The target was a BPTI/Kunitz inhibitor domain-containing protein from Spiruromorpha.

Target sequence: MKDRGYRCENNRTEPSVAFYFDNETELCLPFLYEGCGGNENRFSNIETCRINCIPQDYGWCAMKGKAYEDNESSTVICSGPGSDPCPEKYVCRHLAFFGICCPEKTEEMFAKNFYPSCTKGNLVKLDGNGFSIALLGKSCNDKFCPENSECFQQEVFAYCCQ

Starting nanobody, numbered sequentially along the chain: EVQLVESGGGLVQAGDSLRLSCTASGRTNFKYNAAWFRQAPGKEREFVSVIHRLIGKTDYADSVRGRFSISADSAKNTVYLQMNSLKPEDTAVYYCAVPNSIDYFRYRSESAYDHWGQGTQVTVSS

All structures here were computed, and every change in binding is a model's assessment of the predicted interface, not a measurement.

The first replacement was I55F, in the nanobody's CDR2, where the isoleucine lay against the target's A111, K112 and Y115. The variant ranked lower than the starting design, which was retained. Phenylalanine reached the same residues, so the contacts alone did not explain the drop; a flat ring may have fitted this surface less well than a branched chain.

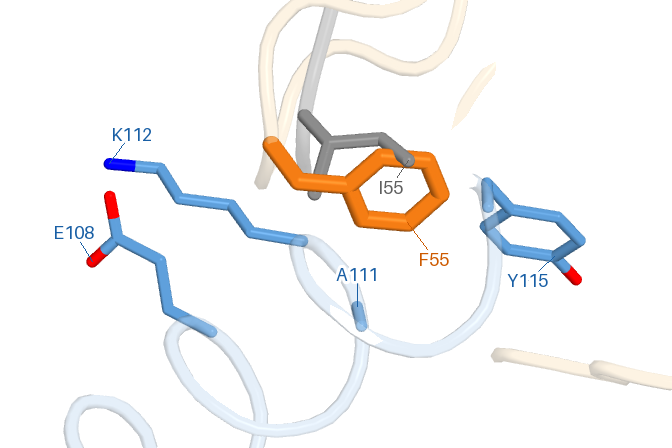
I55F beside target E108, A111, K112 and Y115, with the old side chain in gray, the new one in orange and target residues in blue. Here and below, any dashes link polar atoms that lie close in one sampled model; the text goes by what most predictions agree on, which may be fewer bonds.

Next came Y104M in CDR3. The tyrosine nestled among target R93, F110, A111, F114 and Y115, hydrogen-bonded to the side chain and backbone of E107, and used its own backbone to bond to Y115. Predicted binding was far worse, and no reliable docked arrangement emerged. Methionine is hydrophobic but has neither a ring nor a hydroxyl, and this site probably needed tyrosine's combination of the two.

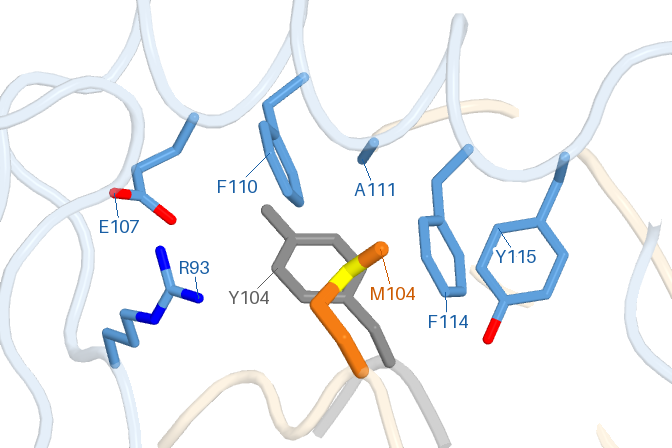
Y104M with target R93, E107, F110, A111, F114 and Y115.

Y107S, also in CDR3, removed a ring that rested on target Y115. This variant ranked lower. Serine found no lasting contact, and the nanobody shifted: its K31 and Y32 gave up bonds to target D84, Y32 also lost the backbone of C92, and K31 paired with E104 and E108 while Y32 bonded to E108. The ring had probably helped to hold the original orientation.

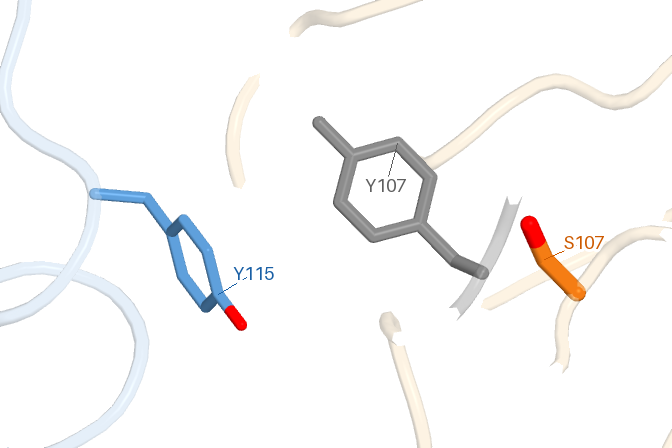
Y107S with target Y115.

H52W changed a CDR2 histidine that also leaned on target Y115. The result was predicted to bind worse than the starting design. Tryptophan still touched Y115, but the position may have favored a ring of histidine's compact size.

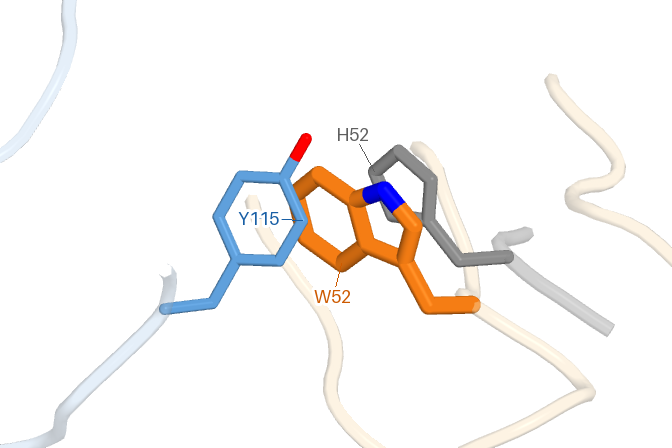
H52W with target Y115.

In P99A, the residue replaced was a CDR3 proline with no persistent target contact. The variant ranked higher and became the best design so far. Alanine stayed off the target too, so the contacts offered no explanation. Removing proline's backbone constraint may have let the loop settle more comfortably.

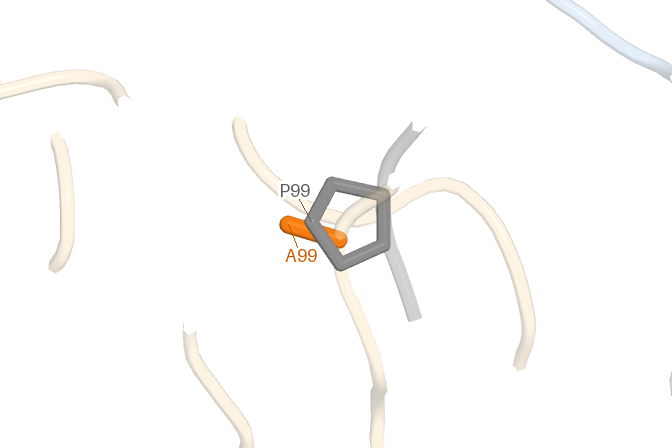
P99A, with no target residue near enough to draw.

On that background, N100T altered the neighboring asparagine, which hydrogen-bonded to the backbone of target G80 and G82. The ranking was essentially unchanged, and asparagine stayed. Threonine kept only the G80 bond, suggesting that the one to G82 contributed little.

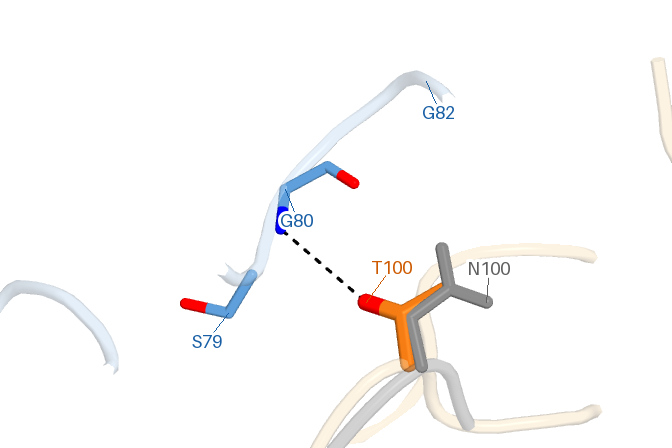
N100T with target S79, G80 and G82.

S109L put a larger, hydrophobic side chain in place of a CDR3 serine that had no regular partner on the target. It ranked about level with the best design so far and was not adopted. Leucine reached target G130, while the nanobody's D103 lost touch with target H94; these small changes may have offset each other.

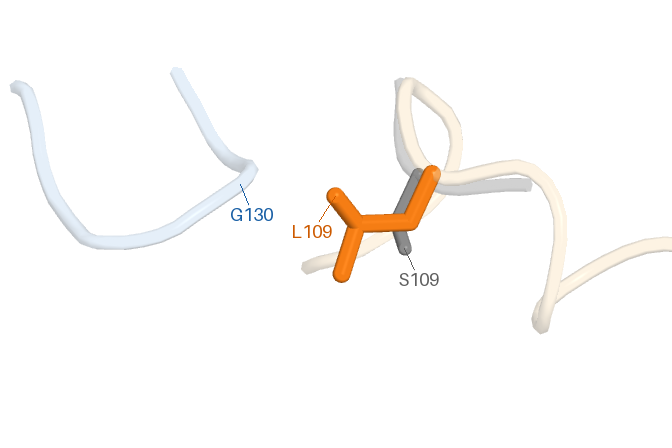
S109L with target G130.

A34P replaced a CDR1 alanine that made no sustained contact with the target. Predicted binding improved, and the proline was carried forward with P99A. It made no steady contact itself, but F105 in CDR3 now met target F131. Stiffening the CDR1 backbone may have indirectly adjusted how CDR3 sat.

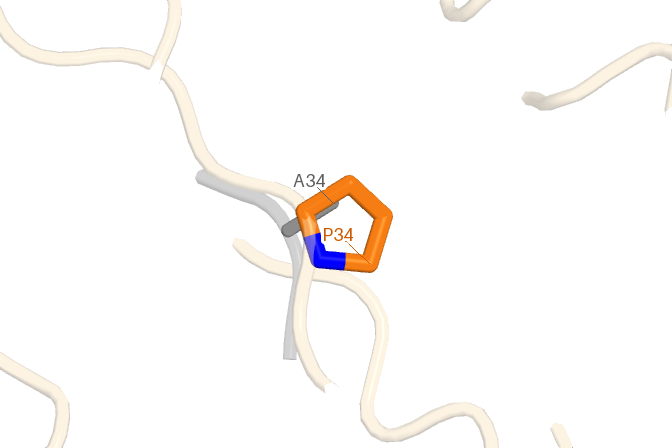
A34P, with no target residue close enough to show.

H52R exchanged the histidine against target Y115 for a long, positively charged side chain. This variant ranked far below the best design so far. Arginine still touched Y115, and the nanobody's I102 gained target R93, but its L54 and I55 lost target E104 and E108, respectively. As with tryptophan, merely reaching Y115 was not enough, perhaps because a larger residue unsettled CDR2.

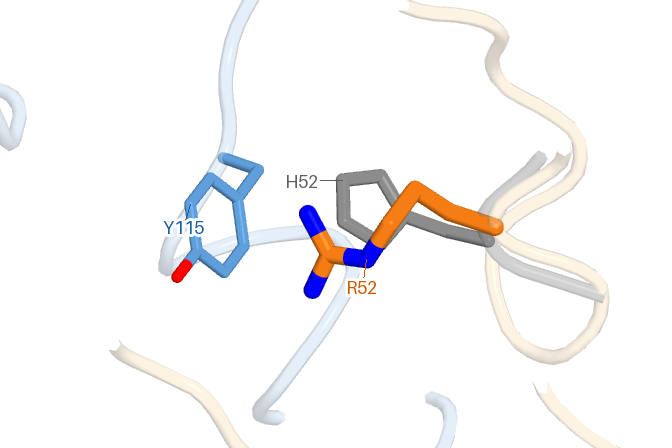
H52R with target Y115.

Y104H put a smaller, more polar ring in place of the tyrosine that bonded to target E107 and lay among R93, F110, A111, F114 and Y115. It was predicted to bind much worse. Histidine kept a bond to E107 and the backbone bond to Y115, but lost the bond to E107's backbone and the packing against F114 and Y115. The nanobody's L54, I55 and D103 also lost contacts. A polar ring alone apparently could not fill tyrosine's place.

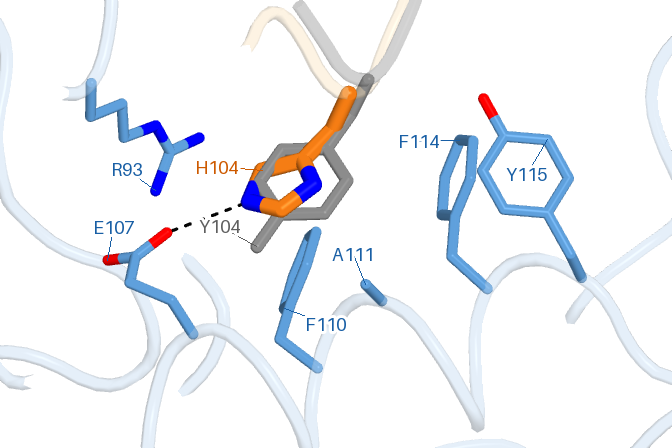
Y104H with target R93, E107, F110, A111, F114 and Y115.

F105L changed the next CDR3 residue, which sat against target F114, F131 and I133. The ranking hardly moved, and phenylalanine remained. Leucine lost F114 but held F131 and I133, so hydrophobic bulk seemed to matter more here than aromaticity.

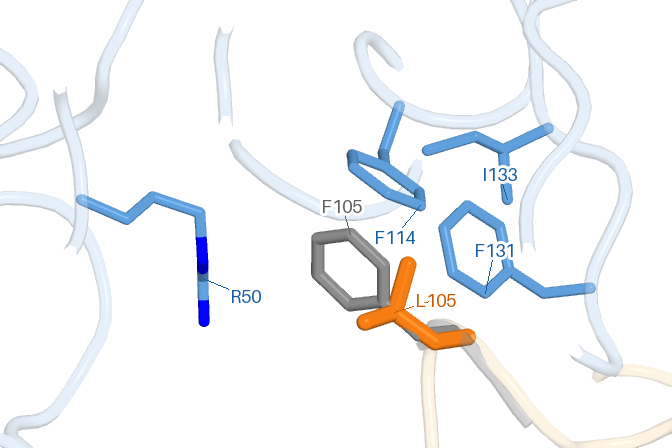
F105L with target R50, F114, F131 and I133.

With H52T, the histidine resting on target Y115 gave way to a short, polar residue. The variant ranked much lower. Threonine had no stable contact, the nanobody's K57 lost its bond to Y115's backbone, and its L54 left target E104, although its R108 gained target S132. With larger and smaller residues both faring worse, histidine's size and shape probably suited this spot.

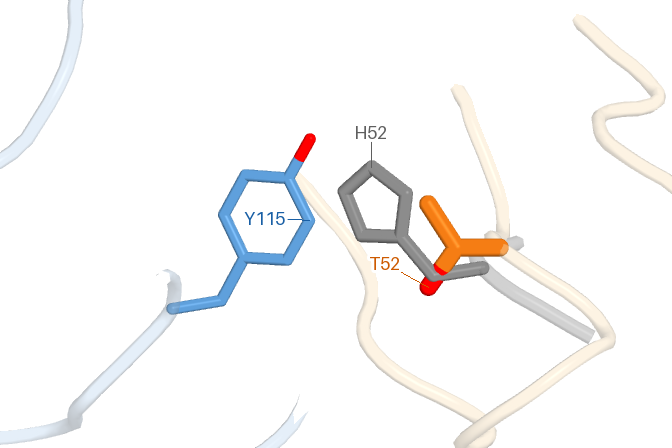
H52T with target Y115.

Y107K placed lysine where the CDR3 tyrosine lay against target Y115. Binding was predicted to be far worse. Lysine still touched Y115, so lost contact did not account for the drop. Taken with serine, this suggested that the position favored a broad aromatic face, and that a flexible, charged chain was a poor substitute.

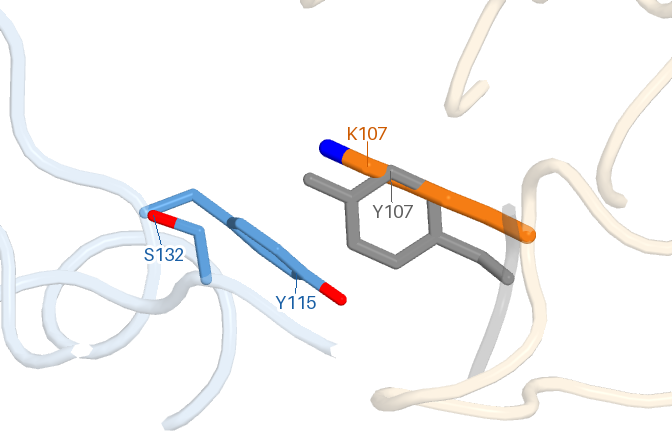
Y107K with target Y115 and S132.

Y104E introduced a negative charge in place of the tyrosine that bonded to target E107 and packed between R93 and the hydrophobic residues nearby. It fell far below the best design so far. Glutamate formed a salt bridge with R93 and still touched F114 and Y115, but lost F110, A111 and the E107 bonds. The nanobody's I102 also moved from target V91 to R93 and E107. The salt bridge apparently could not repay the loss of the ring and hydroxyl, especially with acidic E107 close by.

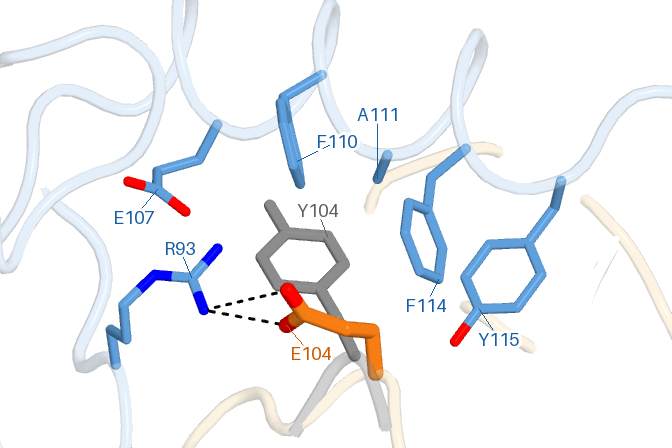
Y104E with target R93, E107, F110, A111, F114 and Y115.

N33D made an acid of a CDR1 asparagine that had no consistent target contact. The variant ranked higher, and the replacement was kept. Aspartate made no lasting contact either, and the backbone bond from the nanobody's Y104 to target Y115 disappeared. The contacts left the gain unexplained, though loop shape or overall charge may have played a part.

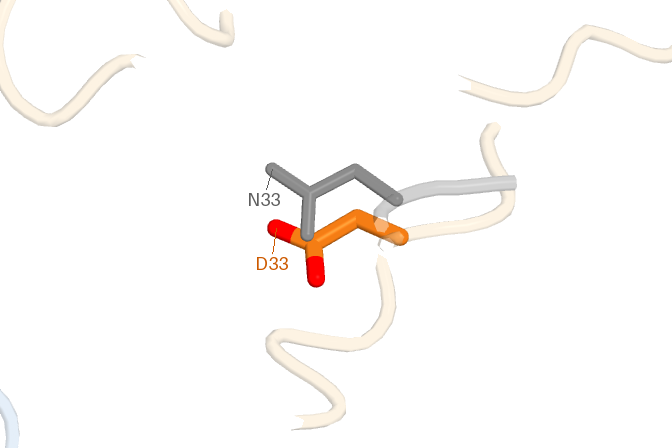
N33D, with no target residue within drawing range.

The best design overall carried N33D, A34P and P99A. It was predicted to bind far better than the start, with a confidently modelled interface.

Final sequence: EVQLVESGGGLVQAGDSLRLSCTASGRTNFKYDPAWFRQAPGKEREFVSVIHRLIGKTDYADSVRGRFSISADSAKNTVYLQMNSLKPEDTAVYYCAVANSIDYFRYRSESAYDHWGQGTQVTVSS

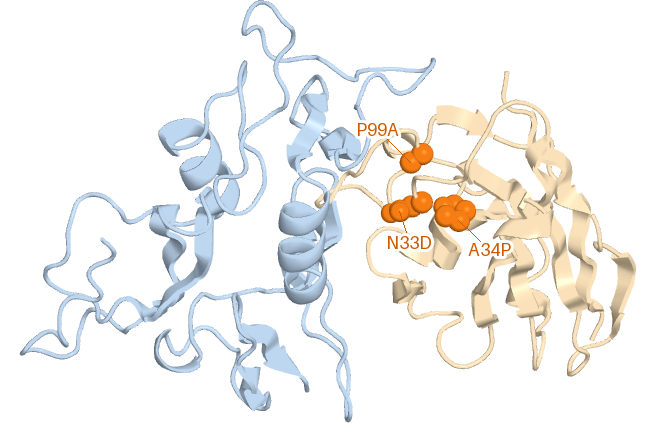
The final complex, with the target in pale blue, the nanobody in pale orange and the side chains that differ from the start as orange spheres.

Against this target, the predictions favored an anchoring tyrosine at nanobody position 104, packed among target R93, F110, A111, F114 and Y115 and bonded to E107. Around target Y115, they favored histidine at 52, tyrosine at 107, and isoleucine over phenylalanine at 55. Position 105 accepted either phenylalanine or leucine against target F131 and I133. The final model also joined the nanobody's K31 and Y32 to target D84, and its I102 backbone to target C92 and H94, although those positions were never varied.

The predictions argued against resizing residue 52, removing the ring at 107, or trading tyrosine 104 for a side chain that offered only part of its chemistry, even with a new salt bridge. What they rewarded was keeping those contact residues and adjusting the loop positions beside them, with aspartate at 33, proline at 34 and alanine at 99, none of which steadily touched the target.